# Side-chain replacements in an antibody Fv modelled against a Paenibacillus MORN repeat variant

## The starting design

The starting design was an antibody Fv set against a MORN repeat variant from Paenibacillus, possibly a single domain of that protein. All structures were predicted, and every judgement of binding was computed from their interfaces rather than measured.

Target: MEEINILSKEEVLLNGLEFTGDVCFDGDYGDQIFDKSIEDGGNPVTGLVYEKYRNGNLAHYCYYVDGVPDGAYVTYYADGKIEGFKRMRNGAIAGKSISWFKNGEIRSTSVS

Starting design: VH: QVQLQQSGPELVRPGASVKISCKASGYITNYDQFNWVKQRPGQGLEWIGWIVPKNGQTKYNEKFKGKATLTVDKSSSTAFMQLSSLTSEDSAVYFCATREVGYLAYWGQGTTVTVSS VL: DIVMTQAAFSNPVTLGTSASISCRSSKSIDNSLWGNDPYWYLQRPGQSPQLLIYRISNRASGVPDRFSGSGSGTDFALRISRVEAEDVGVYYCGQSRFYHYTFGTGTKLELK

Folding the sequences together gives this model.
Amino acid sequence: MEEINILSKEEVLLNGLEFTGDVCFDGDYGDQIFDKSIEDGGNPVTGLVYEKYRNGNLAHYCYYVDGVPDGAYVTYYADGKIEGFKRMRNGAIAGKSISWFKNGEIRSTSVS
Amino acid sequence: QVQLQQSGPELVRPGASVKISCKASGYITNYDQFNWVKQRPGQGLEWIGWIVPKNGQTKYNEKFKGKATLTVDKSSSTAFMQLSSLTSEDSAVYFCATREVGYLAYWGQGTTVTVSS
Amino acid sequence: DIVMTQAAFSNPVTLGTSASISCRSSKSIDNSLWGNDPYWYLQRPGQSPQLLIYRISNRASGVPDRFSGSGSGTDFALRISRVEAEDVGVYYCGQSRFYHYTFGTGTKLELK
């Protein structure tokens, strides 16, 4: 019965870093998100990172700490409807996970 | 509508180089990655590498470092792959493809490269 | 590299019956950025690959609803209900974790 907080598109676009050209995976194992490559002077990201479909709709966002997922991870269908929610801690699913069908009905729930 | 048009078939000798192209509809900088994929006859798909058109950043499959070189020409909206020091193992169909959110959504028609002795 | 494993052939099927194609990854691919993120391609003879399914279970535009995807962790499947002659070809699963793409070896669907 735990409530989840899903940010609006406007909040994500205002506060988040878009995962495009310069934003990349880097670090010792290539699995941390950086605001640009280490070679170009980049740093691991702390904050929201998001990506959009080509149609402009939000595809997903996640909160990161030092380039590692830590917080809400939310995904969307291409038409803008929510697809999934996962709570992340230190790069792993740790807590509530929910997925939805396109019609808005819950497809699955779990707790890790 | 995304359209990727690849250059025609190439017949080349061992030891030579070849450069094949992939022309993208619209502005190439509207694409976040151009990927190249190899398929030998009767075999599966093997990822070669990608290039980000906006800034020229690349990543290669380790197997293809030194074999493949990826470039982009923004003015012609075209991505290129050069294959060097060709051997018979380089005979394959090569596809370009663009990603959309973690998957290769749009594919070119393929370019056949034949290396003959 | 994450290895994607497929059998080379499906069991031959009769037109109008169902088929199932399996894919196994060498590591769990349900990390934070793309979660459970295998996709499926069909390559018909002489053609380039065509995207069928992305992010485990989402059908690409124009793909009939007789195609469905499922799975989690390391085990994923593509199901084709009511197989048609146009479904003949090689099916590849794939993954893109950390922008490093790997494909399964392909499973050829054959008709009886």

Numbering is sequential along each chain. Binder residues are marked VH or VL, and unmarked residues belong to the target.

In CDR-H3, VH R99 formed a salt bridge with E51, while VH E100 and VH V101 rested against the region around Y53. VL R55 in CDR-L2 paired with E83 and hydrogen-bonded to Y53 and the Y76 backbone. Aromatic residues from CDR-L1 and CDR-L3 gathered around F25. Each variant was made from, and compared with, the best design so far, called the working design.

## VH V101E, VL L33I and VL R55H

The variant carrying VH V101E, VL L33I and VL R55H was predicted to bind far more weakly. VH V101 had packed against Y53 and A59, and VL L33 in CDR-L1 against H60, but the new contacts could not be placed reliably. Adding a carboxylate to an acidic surface while removing the partner of E83 may have been costly, although neither effect was isolated.

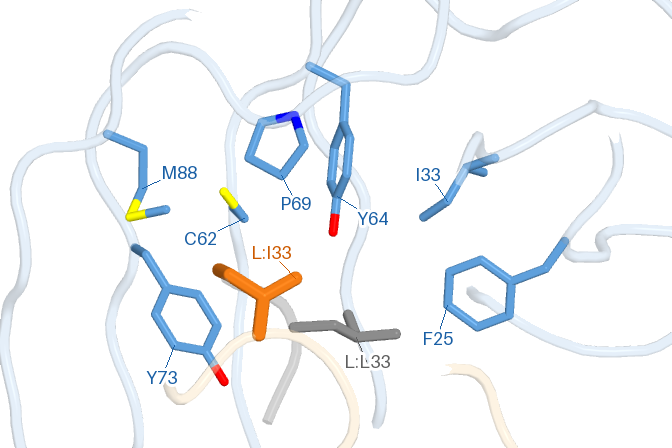
VL L33I is shown with target residues including F25, Y64 and Y73, with the old side chain gray, the new one orange and the target's residues blue. Only one of the repeated predictions is pictured each time, with dashes for its possible hydrogen bonds; the text goes by what most predictions agree on, which may be fewer bonds.

## VH D32G, VL S57T and VL F98S

Together, VH D32G, VL S57T and VL F98S left predicted affinity about the same. Glycine removed a CDR-H1 negative charge near E51, threonine in CDR-L2 lost a marginal contact with R107, and serine in CDR-L3 still packed against F25 and D31. VL R55 lost its hydrogen bonds while VH K54 gained a salt bridge with E18, so gains and losses may have cancelled.

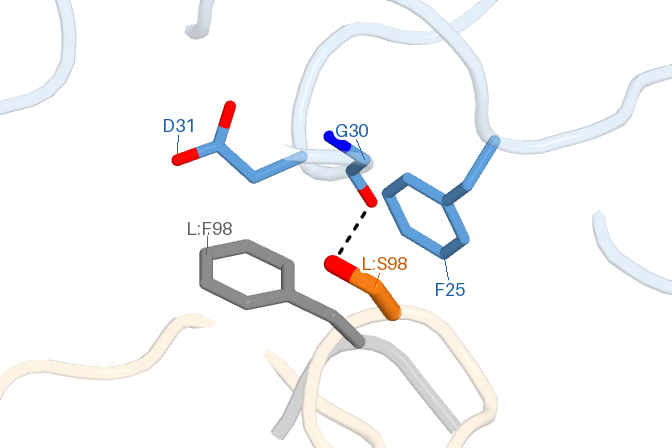
VL F98S is shown with target F25, G30 and D31.

## VH V101M, VL R55E and VL F98L

The modelled interaction became much weaker with VH V101M, VL R55E and VL F98L, and no dependable pose emerged. Charge reversal at VL 55 would be expected to repel E83. The longer methionine might also have fitted poorly against Y53 and A59, and leucine removed a ring beside F25.

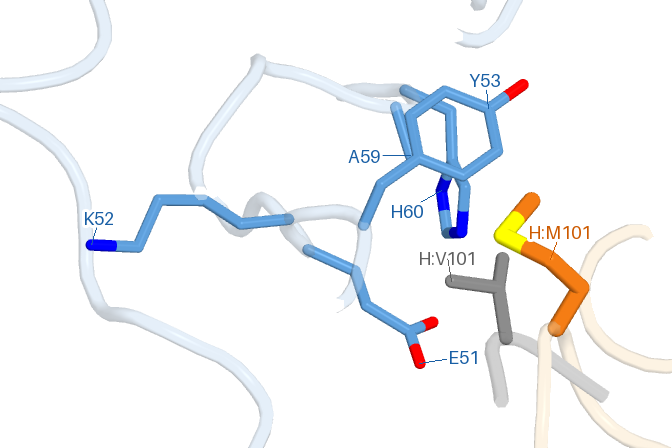
VH V101M is shown with target E51, Y53, A59 and H60.

## VL L33F, VL Y54H and VL N58D

VL L33F, VL Y54H and VL N58D made little difference to predicted binding. Phenylalanine exchanged packing on H60 for packing and a backbone hydrogen bond with Y73. Histidine, in the framework, lost faint contacts with Y53 and A78, and aspartate in CDR-L2 gave up the hydrogen bond to E83. The new contacts, which included a bond from VL Y99 to E51, possibly offset these losses.

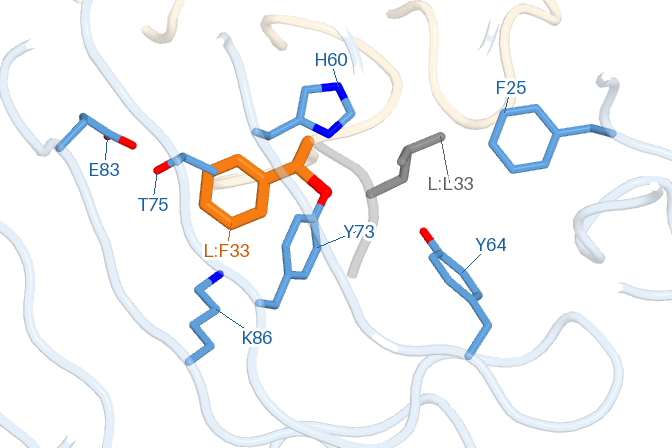
VL L33F is shown with target H60, Y64 and Y73.

## VL Y54W

Alone, VL Y54W came out about level in the prediction. Tyrosine had only grazed Y53 and A78, and tryptophan only grazed Y53, so the larger ring apparently found little extra surface to cover.

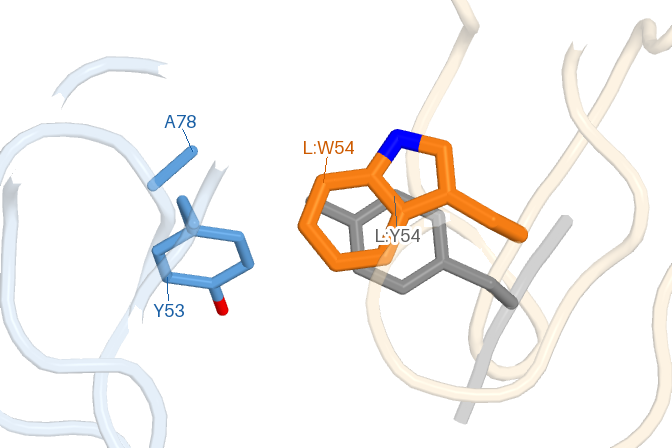
VL Y54W is shown with target Y53 and A78.

## VH R99L, VL S32T and VL R55Y

The combination of VH R99L, VL S32T and VL R55Y was predicted to diminish binding. The salt bridge to E51 disappeared, and tyrosine kept none of the contacts of VL R55. In CDR-L1, threonine lost the packing on P69 and M88 and the backbone bond to Y73. Removing the arginines that faced target glutamates was a plausible cause.

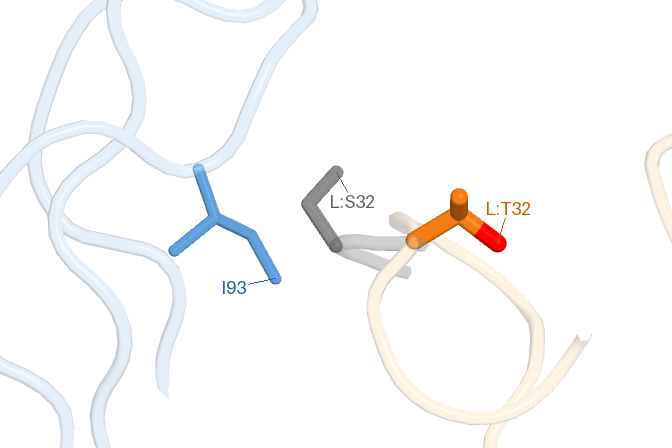
VL S32T is shown near target I93, with the old binder laid onto the new pose.

## VH V101W, VL S32R and VL F98M

Predicted affinity decreased with VH V101W, VL S32R and VL F98M. The pose was too uncertain to show what succeeded the old packing near Y53, P69 and F25. Tryptophan and arginine may have crowded sites previously filled by small side chains.

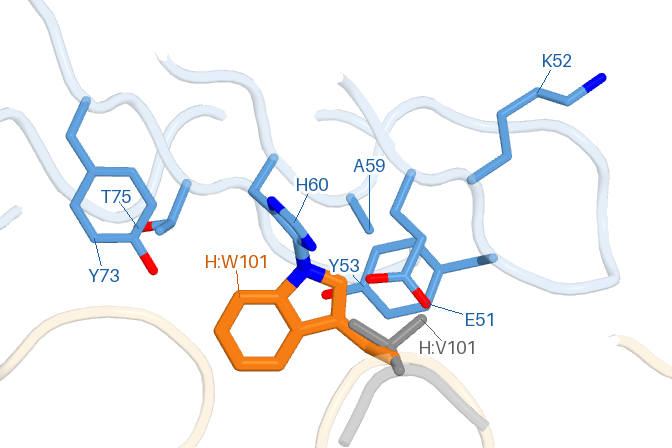
VH V101W is shown with target Y53, A59, H60 and Y73.

## VH V52L

VH V52L in CDR-H2 left the modelled interaction essentially unchanged. Valine had packed on G21, whereas leucine only brushed T20 and G21. With small packing gains elsewhere, the exchange of aliphatic side chains seemed to be tolerated.

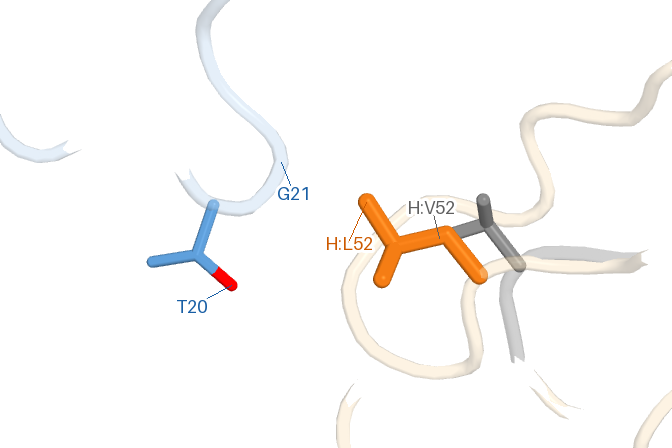
VH V52L is shown with target T20 and G21.

## VL W34G

VL W34G in CDR-L1 was predicted to boost binding, and it entered the working design. Tryptophan had packed on F25, while glycine made only glancing contact with E51 and H60. The pose shifted, however: VH K59 formed a salt bridge with D26, and VL Y99 left F19 to pack on G30 and bond with it backbone to backbone. Removing the bulky ring probably let the Fv settle against this target loop.

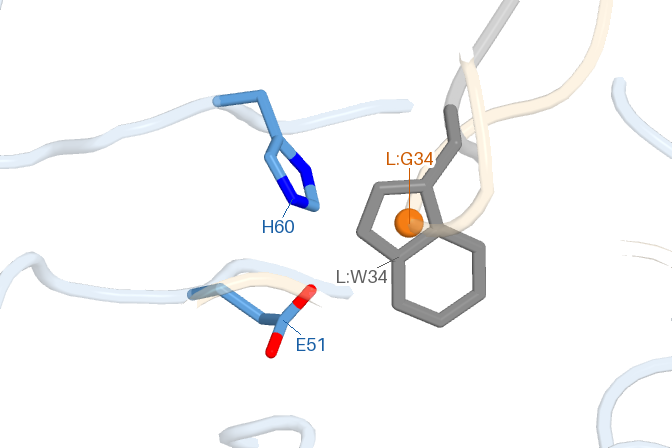
VL W34G is shown with target E51 and H60, with the old binder laid onto the new pose.

## VH V52I, VH G102D and VL Y54W

Adding VH V52I, VH G102D and VL Y54W put the variant behind in the prediction. Isoleucine loosened the packing on G21 and D22, tryptophan moved from Y53 to Y77, and aspartate in CDR-H3 made no lasting contact. The pose shifted, breaking the bridge between VH K59 and D26. Since VH G102 had lain near E51, charge repulsion was one possible explanation.

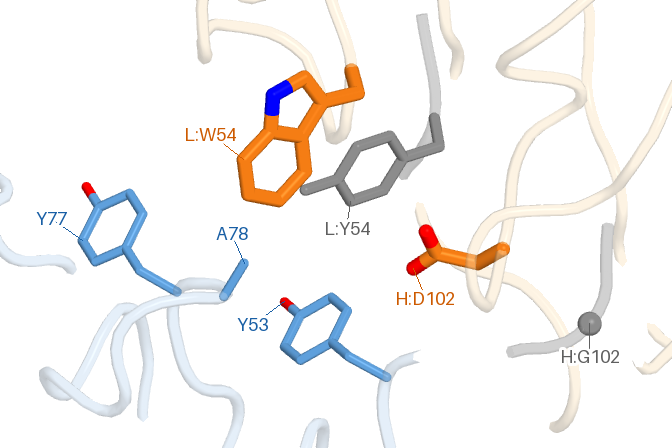
VL Y54W and VH G102D are shown with target Y53, Y77 and A78.

## VH Y106H

Predicted affinity held steady with VH Y106H. This CDR-H3 tyrosine had scarcely reached R54, and histidine made no persistent contact, suggesting a peripheral position. VH E100 lost its bond to the R54 backbone, while VL N36 gained one to H60.

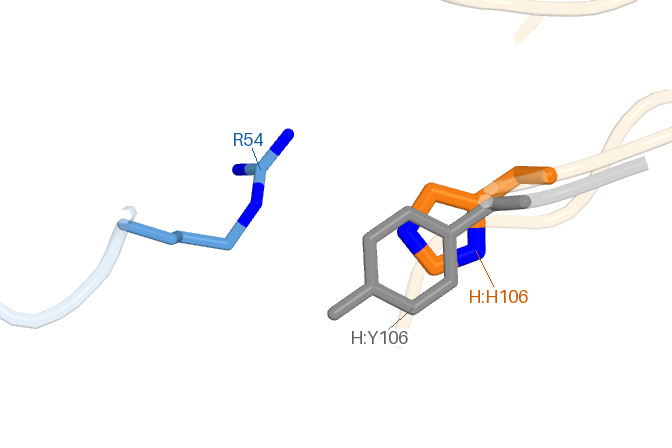
VH Y106H is shown with target R54.

## VL L33G, VL P38L and VL Y99R

With VL L33G, VL P38L and VL Y99R, the variant was predicted to bind more tightly and became the working design. Arginine kept hydrogen bonds to the backbone of G27, D28 and G30, and formed a salt bridge with D26 as VH K59 lost its own. Glycine surrendered packing on H60, C62 and Y73, but neighbouring VL G34 gained a backbone bond to H60. VL 38, also in CDR-L1, had no steady contact before or after. A cation suited to the acidic loop and a more pliable CDR-L1 could both have contributed.

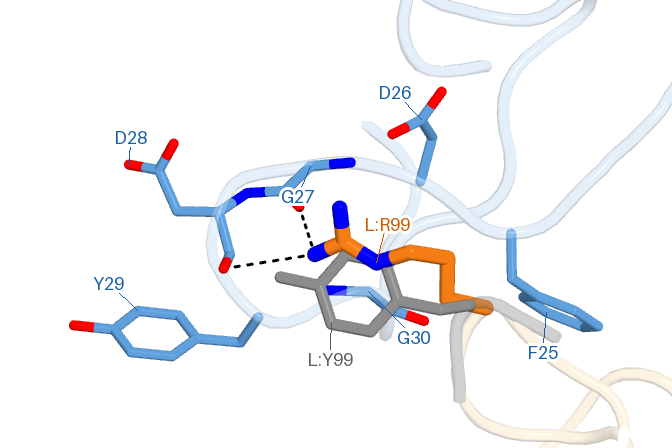
VL Y99R is shown with the target segment from F25 to G30, including D26.

## VL R97G

VL R97G in CDR-L3 had no clear effect on predicted binding. Arginine had packed on F25 and D31 and bonded to the D31 backbone, whereas glycine hardly met them. The contacts did not explain why this loss was tolerated.

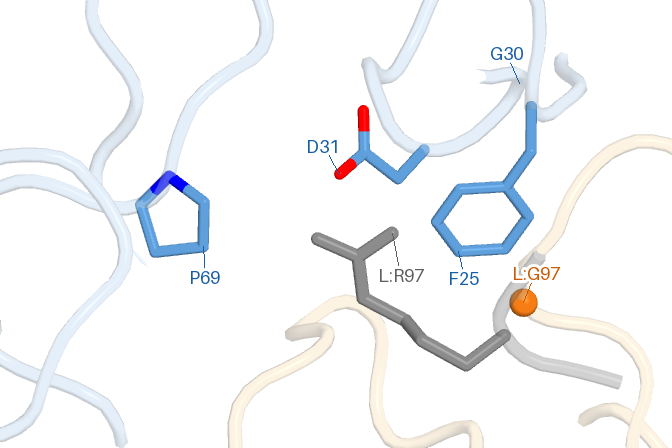
VL R97G is shown with target F25, G30 and D31.

## VL Y54P

VL Y54P caused a large decrease in predicted affinity. Tyrosine had only skimmed Y53 and A78, and proline made no stable contact; VL G34 also lost its bond to H60. Because histidine and tryptophan had been tolerated in some earlier variants, the likelier cause was backbone distortion by proline immediately before VL R55.

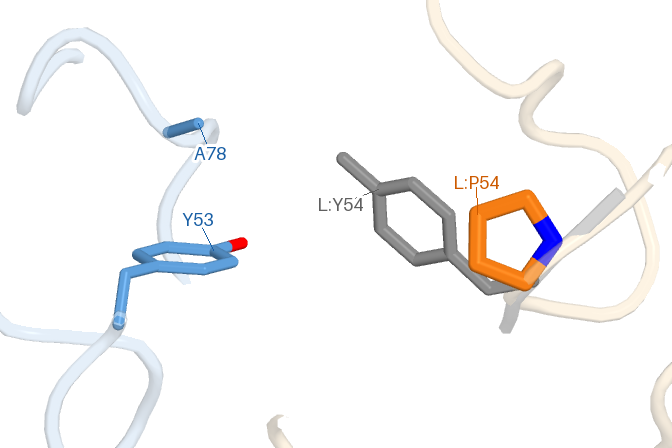
VL Y54P is shown with target Y53 and A78.

## VH D32L, VL S32I and VL R99Y

The modelled interaction weakened with VH D32L, VL S32I and VL R99Y. Leucine removed the negative charge near E51 and packed on T20, and isoleucine packed on P69. The restored tyrosine packed on F25 and G30 but lacked the arginine's bonds to D26, G27 and D28, although VH K59 paired with D26 again. VL G34 lost its bond to H60. Added hydrophobic contact apparently did not compensate for the polar losses.

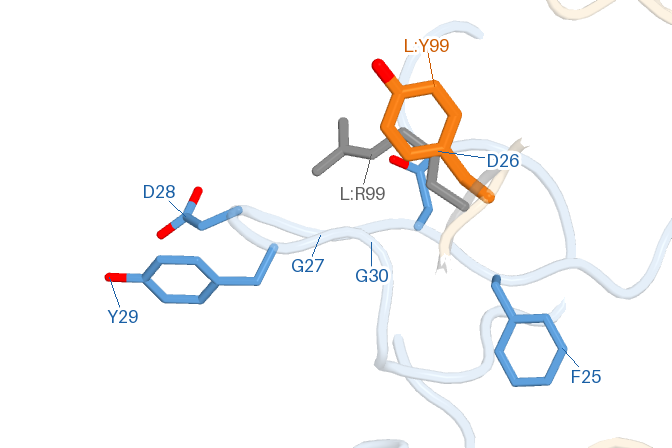
VL R99Y is shown with target F25, D26, G27, D28 and G30.

## The final design

The best design overall carried VL L33G, VL W34G, VL P38L and VL Y99R. Its interface was modelled with confidence, and it came out far ahead of the starting design in the prediction.

Final design: VH: QVQLQQSGPELVRPGASVKISCKASGYITNYDQFNWVKQRPGQGLEWIGWIVPKNGQTKYNEKFKGKATLTVDKSSSTAFMQLSSLTSEDSAVYFCATREVGYLAYWGQGTTVTVSS VL: DIVMTQAAFSNPVTLGTSASISCRSSKSIDNSGGGNDLYWYLQRPGQSPQLLIYRISNRASGVPDRFSGSGSGTDFALRISRVEAEDVGVYYCGQSRFRHYTFGTGTKLELK

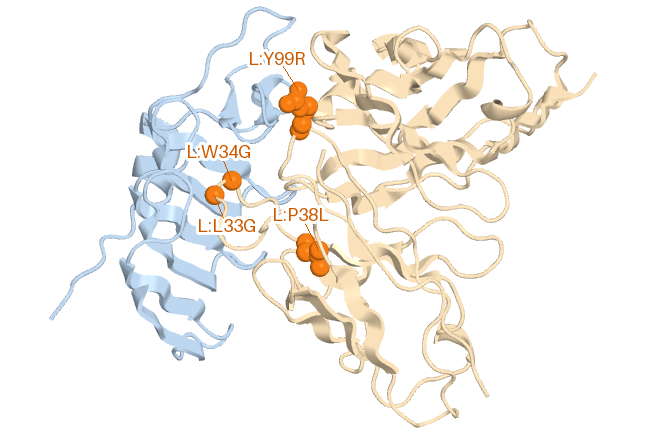
The final complex is shown with the target pale blue, the binder pale orange and side chains that differ from the start as orange spheres.

## What the target wanted from a binder

The predictions favored arginines facing the target's carboxylates: VH R99 at E51, VL R55 at E83 and VL R99 at D26. They also favored the compact VH V101 against Y53 and A59. Every variant replacing VL R55 or VH V101 fell behind, although none of these four positions was changed alone.

In CDR-L1, the predictions favored less bulk, most clearly glycine at VL 34. The final glycine-rich loop used its backbone to bond with H60, Y64 and Y73. VH 52, VH 106 and VL 97 each tolerated a replacement without predicted gain.

The clearest change to avoid was proline at VL 54. More tentatively, the predictions argued against acidic residues at VL 55, VH 101 or VH 102, larger side chains at VH 101 or VL 32, and trading salt bridges for hydrophobic packing.